# Redesigning a nanobody against the ribonuclease P protein component

The target was the ribonuclease P protein component from Oscillospiraceae: MLFTTVLKDNKAFLRCYKKGRFCADSFVAAYFYPNGSPYNRLGITAGKKQGCAVTRNRIKRIVRAAYRLNEAEFPLGYDIVFVGRNDIGEKKTQDIERFIKKRLIKEMNKPVPNNNRSGRAKRK

The starting binder was a nanobody (VHH): EVQLVESGGGLVKPGGSLRLSCAASGFTVENYLMAWFRQAPGKEREFVSAILFIGITNYADSVKGRFTISRDNAKNSLYLQMNSLRAEDTAVYYCAALKGTGGSDSPEEDYDYWGQGTLVTVSS

Co-folded model of the target and the binder:
């Protein structure tokens, strides 16, 4: 990976979950939060519900592969945590890439939504 | 298909306790950002508490230390334990679920599904 290091700090994971924005599909979610640096940090969680250690390691490999294949398109300066969910164990790298390309990167590139939250949504 | 049904509201004296329940059908609560909101007479609906699908919780400052959000994935239900109740806690309490994109600070307009509400009255 050219622009990304491994996220290892438990406090950084917690910050992404509590203060970050998220984007979720049926089988994967991603949390992202600005880290104040010119680089991204990548974390991947696959809980025990996802199966044995072999299955969980496969999930981490396909998510990491999907990220690596699309790394150049990510905005920089984010801590990013992927969370495997539901039937992700049946998915392939290409399924994760589709989530990244069609959902996650678009969401990360959106302006901060504070203006969209300020009250005009009630008109709908 | 999706339904959220609150229960457990009622009349309680200041300093008392109530436990609200929200039974969900048509989706799995573990897969959603689940939240409680409340609306006092003549006021806008306000955030009370949320539990992320990874289990991390957030609270409005006005209820921290008094209210506890929880969920039971086996019963597909969300709960709000309300202790040390005050007159200003009088409101209709709503259960809400957010499916796709958001954060722990998501405003009410981001939530996809809502219950009908349960009335909590705190009065001497």
């Amino acid at each position: 990976m050219l622009f990304t290091t491994v996220l290892k700090d438990n406090k950084a994971f917690l910050r992404c979950y509590k203060k970050g924005r998220f984007c979720a599909d049926s089988f994967v979610a991603a949390y992202f939060y600005p880290n104040g640096s010119p680089y991204n940090r990548l974390g991947i969680t696959a809980g025990k519900k996802q199966g044995c250690a072999v299955t969980r390691n496969r999930i981490k490999r396909i998510v990491r592969a999907a990220y690596r294949l699309n790394e150049a398109e990510f905005p920089l300066g984010y801590d990013i945590v992927f969370v495997g969910r539901n039937d992700i164990g049946e998915k392939k790298t290409q399924d994760i890439e589709r989530f990244i390309k069609k959902r996650l990167i678009k969401e990360m590139n959106k302006p901060v939504p504070n203006n969209n939250r300020s009250g005009r949504a009630k008109r709908k | 298909e999706v339904q959220l049904v609150e229960s457990g509201g009622g009349l309680v004296k200041p300093g008392g306790s109530l436990r609200l329940s929200c039974a969900a059908s048509g989706f799995t609560v573990e897969n959603y950002l689940m939240a409680w909101f409340r609306q006092a007479p003549g006021k806008e609906r306000e955030f009370v508490s949320a539990i992320l699908f990874i289990g991390i919780t957030n609270y409005a400052d006005s209820v921290k230390g008094r209210f506890t959000i929880s969920r039971d994935n086996a019963k597909n239900s969300l709960y709000l334990q309300m202790n040390s109740l005050r007159a200003e806690d009088t409101a209709v309490y709503y259960c809400a679920a957010l499916k796709g994109t958001g954060g722990s600070d998501s405003p009410e307009e981001d939530y996809d599904y809502w219950g009908q509400g349960t009335l909590v009255t705190v009065s001497s």

Residues are numbered sequentially along each chain, rather than by an antibody scheme. Every structure and every shift in binding described here was predicted, not measured.

## The binding site

The nanobody's CDR2 loop covered a largely hydrophobic patch, with F53 against target F22, A24, A29 and Y31, and with L52, I54 and I56 around target Y17. In CDR3, G100 and G102 formed backbone hydrogen bonds with A24 and F22 of a target strand. In CDR1, E30 formed a salt bridge with target K49, while N31 hydrogen-bonded to target R85 and N86.

Each design was built from the current lead, initially the starting binder, and compared with it. All changes were in the binder.

## L52F+T101S

The predicted effect of L52F+T101S on binding was neutral. In CDR2, L52 had rested against target Y17, whereas the larger phenylalanine met target F22 and Y31. In CDR3, S101 kept the threonine's contact with target E107 and added a hydrogen bond to target R103. Binder L98 lost its packing against target F22, so gains and losses may have cancelled. The starting binder remained the current lead.

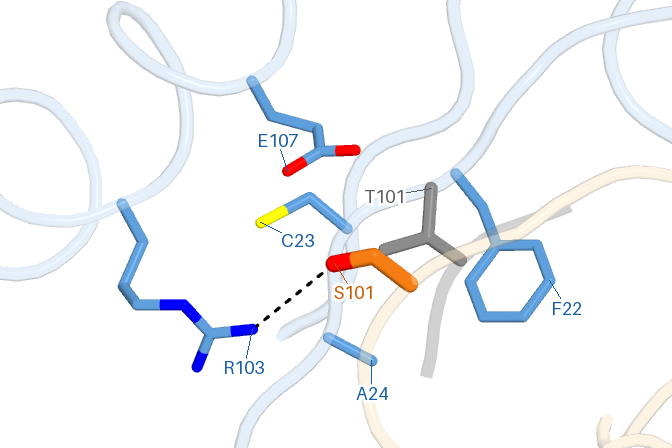
T101S is shown with the old side chain in gray, the new one in orange, and target residues, including F22, R103 and E107, in blue. Only one of the repeated predictions is pictured each time, with dashes for its possible hydrogen bonds; the discussion ignores those that don't recur across predictions.

## T101S+G103R

Once T101S+G103R was introduced, the modelled interaction with the target strengthened. Binder G103 had only grazed target G20, R21 and F22, but the arginine lay against R21. S101 stayed beside target E107, and binder L52 lost contact with target Y17. A side chain at 103 plausibly supplied packing that glycine could not, although neither change was tested alone. This design became the current lead.

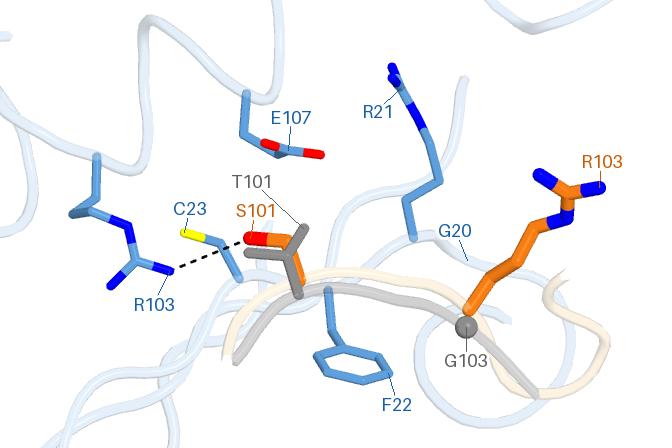
T101S+G103R is shown with target G20, R21, F22, R103 and E107.

## I54Q+L98H

For the I54Q+L98H design, the predicted affinity declined. I54 had nestled among target Y17, Y31 and V83, while L98 had brushed target F22. The variant could not be placed reliably, leaving its contacts unknown. More polar side chains probably suited this hydrophobic surface poorly, and neither change was kept.

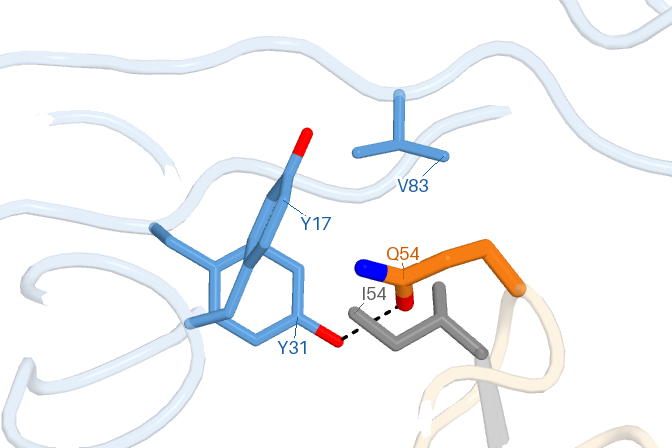
I54Q appears beside target Y17, Y31 and V83.

## S101D+Y111W

Following S101D+Y111W, computed affinity decreased sharply relative to the current lead. S101 had sat against target E107, and Y111 in CDR3 had only skimmed target R123. No dependable binding arrangement emerged. Repulsion between the aspartate and target E107 was one possible cause, and the bulk of tryptophan another. The pair was dropped.

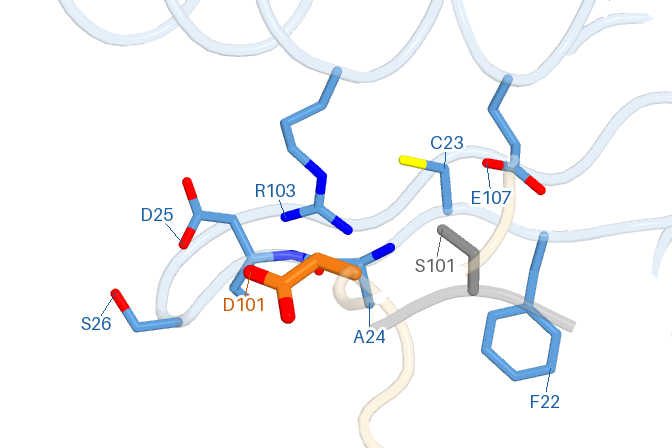
S101D is laid onto the earlier design's pose, near target A24, D25, R103 and E107.

## I56R

The I56R design was expected to bind far less avidly than the current lead. I56 had leaned on Y17 and K18 of a target helix, and no reliable placement was found for the arginine variant. Trading a compact hydrophobic side chain for a long, positive one likely spoiled that packing and put like charges together at target K18. Isoleucine stayed.

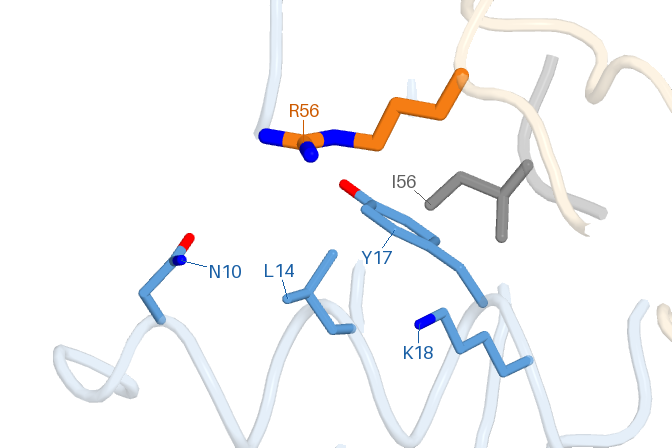
I56R is drawn with target N10, L14, Y17 and K18.

## N31S

The effect of N31S on computed binding was neutral. In CDR1, the N31 side chain had hydrogen-bonded to target R85 and N86. The shorter serine gave up those bonds but retained the backbone bond to R85. This suggested that the amide added little, as is common for polar groups that water can satisfy equally well. The current lead kept N31.

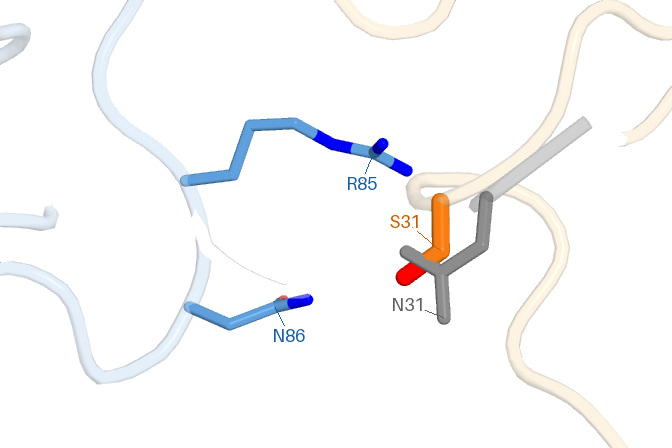
N31S is shown next to target R85 and N86.

## Y113R

With Y113R introduced, the predicted interaction persisted essentially unaltered. Neither tyrosine nor arginine at this CDR3 position made lasting contact with the target, which probably explained why a new charge mattered so little. The change was not carried forward.

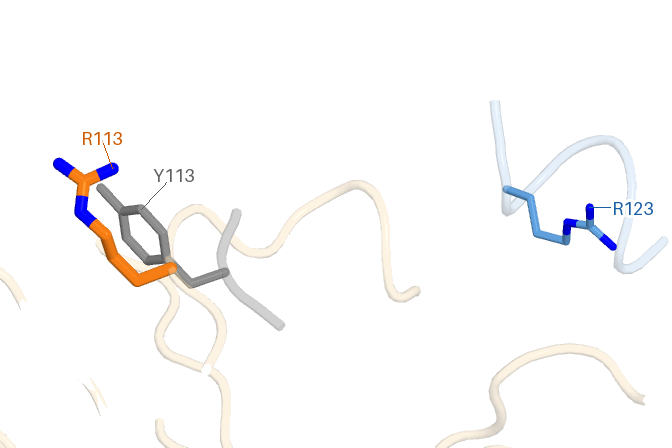
Y113R is shown with target R123.

## L52Y+R103V

For L52Y+R103V, the modelled affinity declined steeply. In this comparison, the current lead's L52 touched target Y31 and its R103 lay along target R21, but the variant had no trustworthy placement. Tyrosine may have crowded the CDR2 patch, or the short, branched valine may have failed to reach R21. Both changes were discarded.

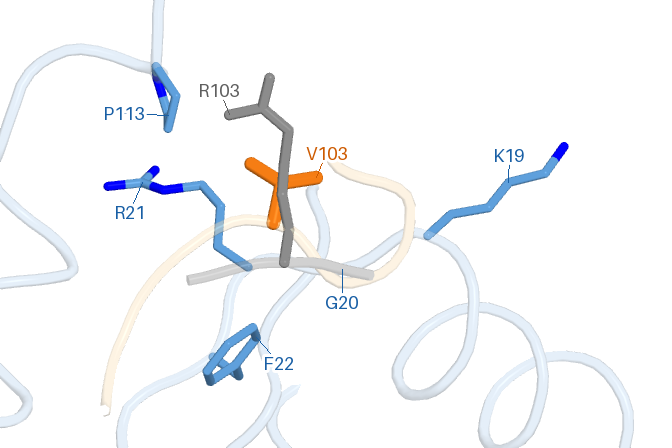
Binder change R103V appears with target K19, G20, R21, F22 and P113.

## G100N+R103Y

After G100N+R103Y, predicted affinity increased over that of the current lead. N100 preserved the glycine's backbone hydrogen bond with target A24. Where binder R103 had met only target R21, the tyrosine spread across target G20, R21 and R117. Binder L52 also regained target Y17, and binder S104 settled against target K18.

An uncharged aromatic ring can lie along arginines without repelling them, which may have helped, though the asparagine could also have contributed. This design became the current lead.

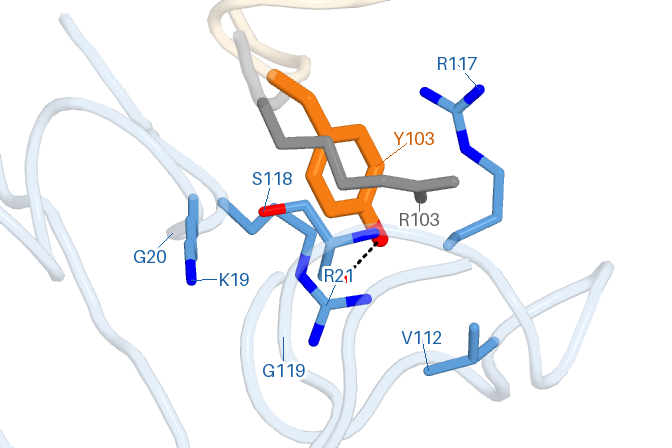
Binder change R103Y is drawn near target G20, R21, V112 and R117.

## S104L

The S104L design was predicted to bind more avidly than the current lead. In CDR3, serine had touched target K18 and hydrogen-bonded to its backbone, while leucine kept only the packing. Binder T57 also lost its backbone hydrogen bond to K18. Elsewhere, binder L52 reached target F22, the N100 backbone bonded to target R103, and S101 bonded to target E107.

Leucine probably suited the hydrocarbon stem of the lysine and may have helped seat the neighboring loop. Made alone, this change could be credited with the gain, and it joined the current lead.

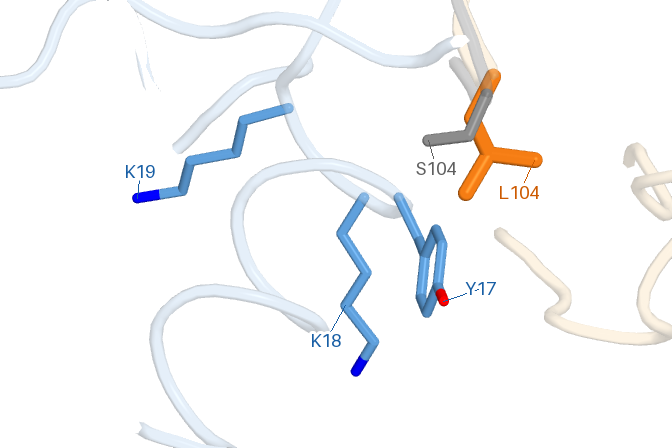
S104L is shown beside target Y17, K18 and K19.

## I54V+N100Q

The computed effect of I54V+N100Q on binding was detrimental. I54 now rested on target Y17, and valine touched both Y17 and V83. Q100 reproduced the asparagine's backbone hydrogen bonds with target A24 and R103, along with its packing against the latter. These contacts did not explain the decline, and neither change was kept.

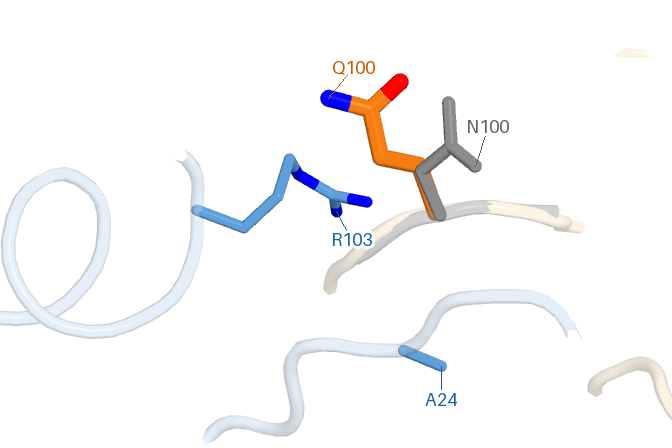
N100Q appears with target A24 and R103.

## S101P+Y103F

Once S101P+Y103F was introduced, the modelled interaction weakened greatly. S101 had hydrogen-bonded to target E107, and Y103 had contacted target G20, R21, P113 and R123. The variant's position on the target was uncertain. Proline removed a hydroxyl and may have distorted the backbone that paired with the target strand, while phenylalanine also lacked a hydroxyl. Either could have mattered, and the pair was dropped.

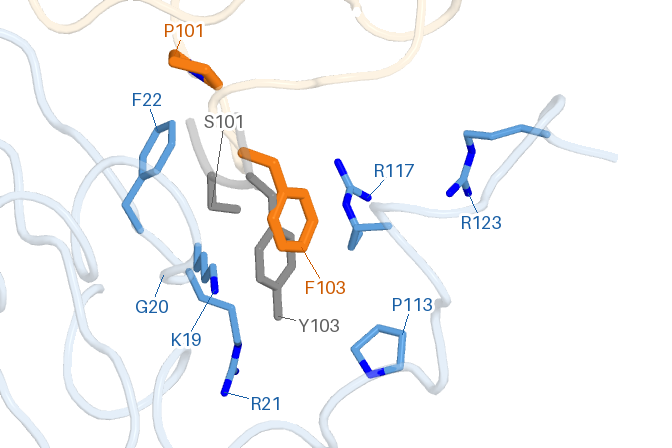
S101P+Y103F is shown with target G20, R21, F22, P113 and R123.

## N100M+Y103E

For the N100M+Y103E design, predicted affinity fell by a wide margin. M100 held the backbone bond to target A24 but lost the asparagine's contacts with target R103. Binder E103 retained target R21 and gave up the tyrosine's contacts with G20, P113 and R123. A negative charge near these arginines apparently could not offset the combined losses. The current lead stood.

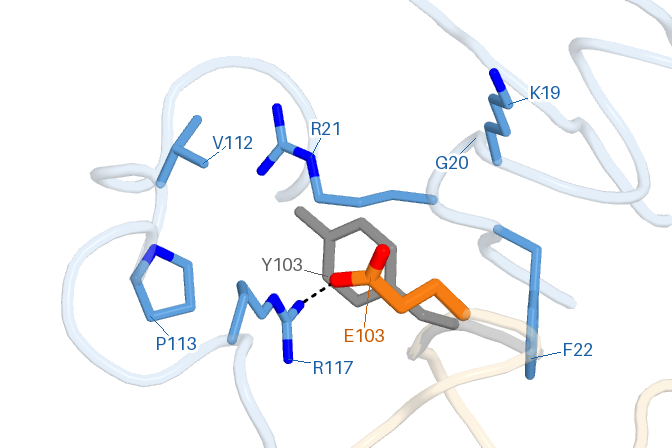
Y103E is drawn among target G20, R21, P113 and R117.

## Y103M+P107T

Following Y103M+P107T, computed affinity decreased relative to the current lead. Methionine reached only target R21, much less of the surface than tyrosine had covered. Neither proline nor threonine at CDR3 position 107 engaged the target consistently. Losing the broad ring was a plausible cause, though removing proline could also have loosened the loop. Neither change was retained.

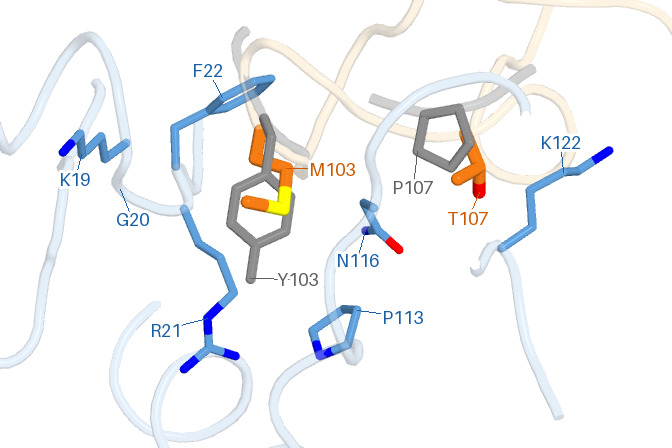
Y103M+P107T appears with target G20, R21, P113 and K122.

## D105N

The D105N design was expected to bind about as well as the current lead. In CDR3, D105 had made only glancing contact with target R123. Asparagine hydrogen-bonded to the backbone of target G119 and R120 and touched A121. These residues lay in the target's C-terminal tail, whose likely flexibility may have made the new contacts worth little. Aspartate stayed.

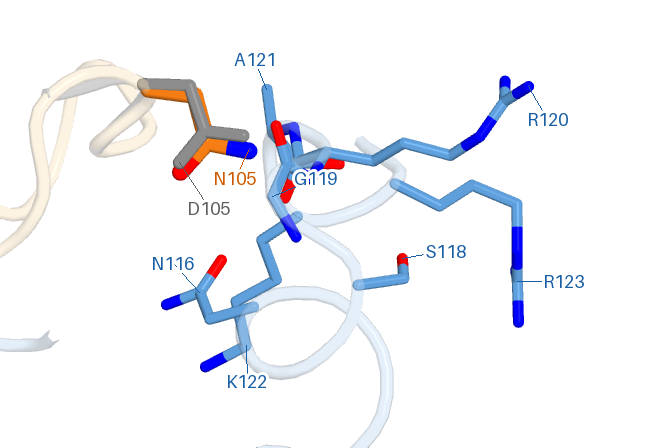
D105N is shown near target G119, R120, A121 and R123.

## I54L

The effect of I54L on predicted binding was unfavorable. Leucine kept the isoleucine's contact with target Y17 and added target V83, so the contacts alone did not account for the loss. Because these side chains share a size but differ in branching, the result suggested that exact shape mattered here. I54 was retained.

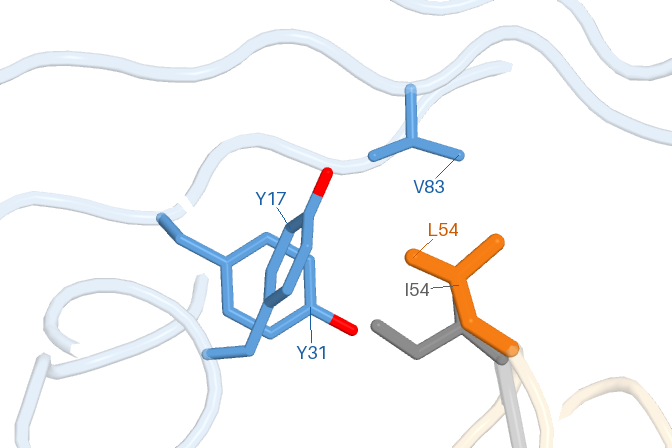
I54L is drawn with target Y17, Y31 and V83.

## I56Y+P107L

With I56Y+P107L in place, the computed interaction weakened substantially. Y56 kept the isoleucine's contacts with target Y17 and K18 and extended to L14. L107 met target R123, which proline had not, and the binder's D105 backbone bonded to that residue too. However, binder F53 lost contact with target A24. The larger ring may have shifted CDR2, or losing proline may have unsettled CDR3. Both changes were dropped.

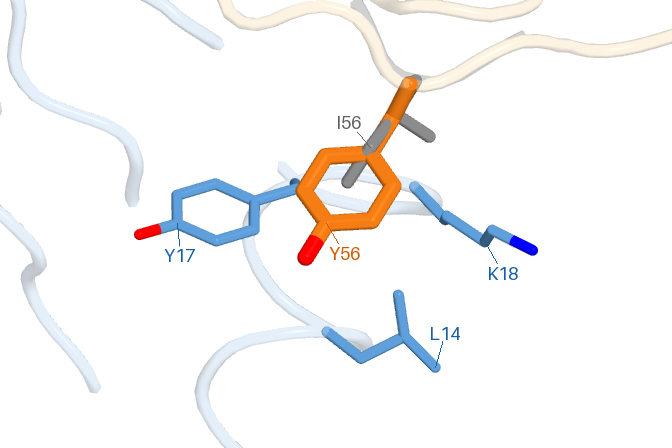
I56Y appears beside target L14, Y17 and K18.

## N58T+L104E

For N58T+L104E, the predicted affinity declined sharply. N58 in CDR2 had no persistent target partner, whereas L104 had lain against target K18. The variant could not be positioned with confidence. Glutamate might in principle have paired with the lysine, but the loss of hydrophobic packing may have mattered more, and a contribution from N58T could not be excluded. The current lead was unchanged.

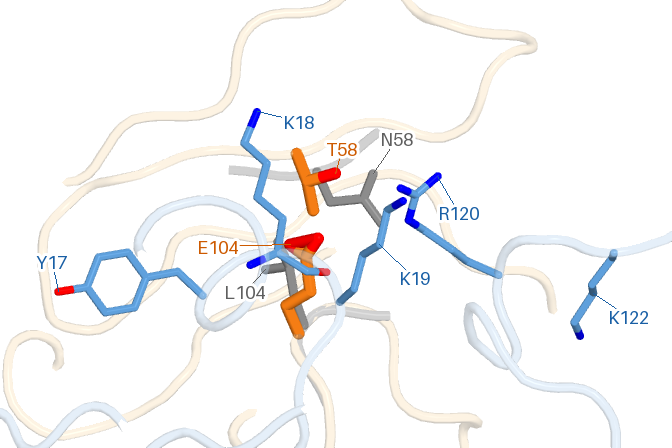
N58T+L104E is shown with target Y17, K18, K19, R120 and K122.

## The final design

The best design overall carried G100N+T101S+G103Y+S104L relative to the start: EVQLVESGGGLVKPGGSLRLSCAASGFTVENYLMAWFRQAPGKEREFVSAILFIGITNYADSVKGRFTISRDNAKNSLYLQMNSLRAEDTAVYYCAALKNSGYLDSPEEDYDYWGQGTLVTVSS

All its changes lay in CDR3. It was predicted to bind far better than the starting nanobody, although its interface was modelled with only moderate confidence.

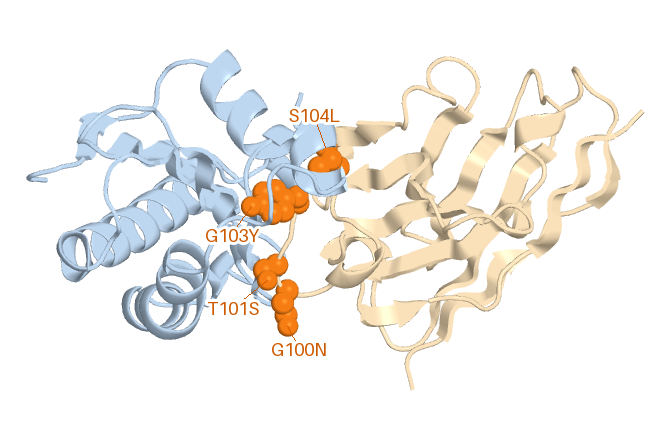
The whole final complex is shown with the target in pale blue, the binder in pale orange, and the side chains that differ from the start as orange spheres.

## What this target wants from a binder

The predictions favored a closely fitted hydrophobic surface over target Y17, F22 and Y31, supplied by binder L33, L52, F53, I54, I56 and L98. Isoleucine was preferred at 54, where even leucine fell short, and at 56, where arginine was very costly.

In CDR3, they favored backbone pairing from binder positions 100 and 102 to target A24 and F22, with asparagine at 100 and a small hydroxyl side chain at 101 beside target E107. The best combination placed tyrosine at binder 103 across target G20 and R21, and leucine at 104 against target K18. The evidence was clearest for the leucine, since positions 100, 101 and 103 were only ever changed alongside another residue.

The predictions argued against adding charge or bulk at binder 56 and, more tentatively because the changes were paired, against acidic residues at 101, 103 or 104 and proline at 101. They showed little preference among the side chains tried at binder 31, 105 and 113. Extra contacts with the target's tail did not by themselves improve predicted binding, which appeared to depend more on a close fit to the target's strand and neighboring helix.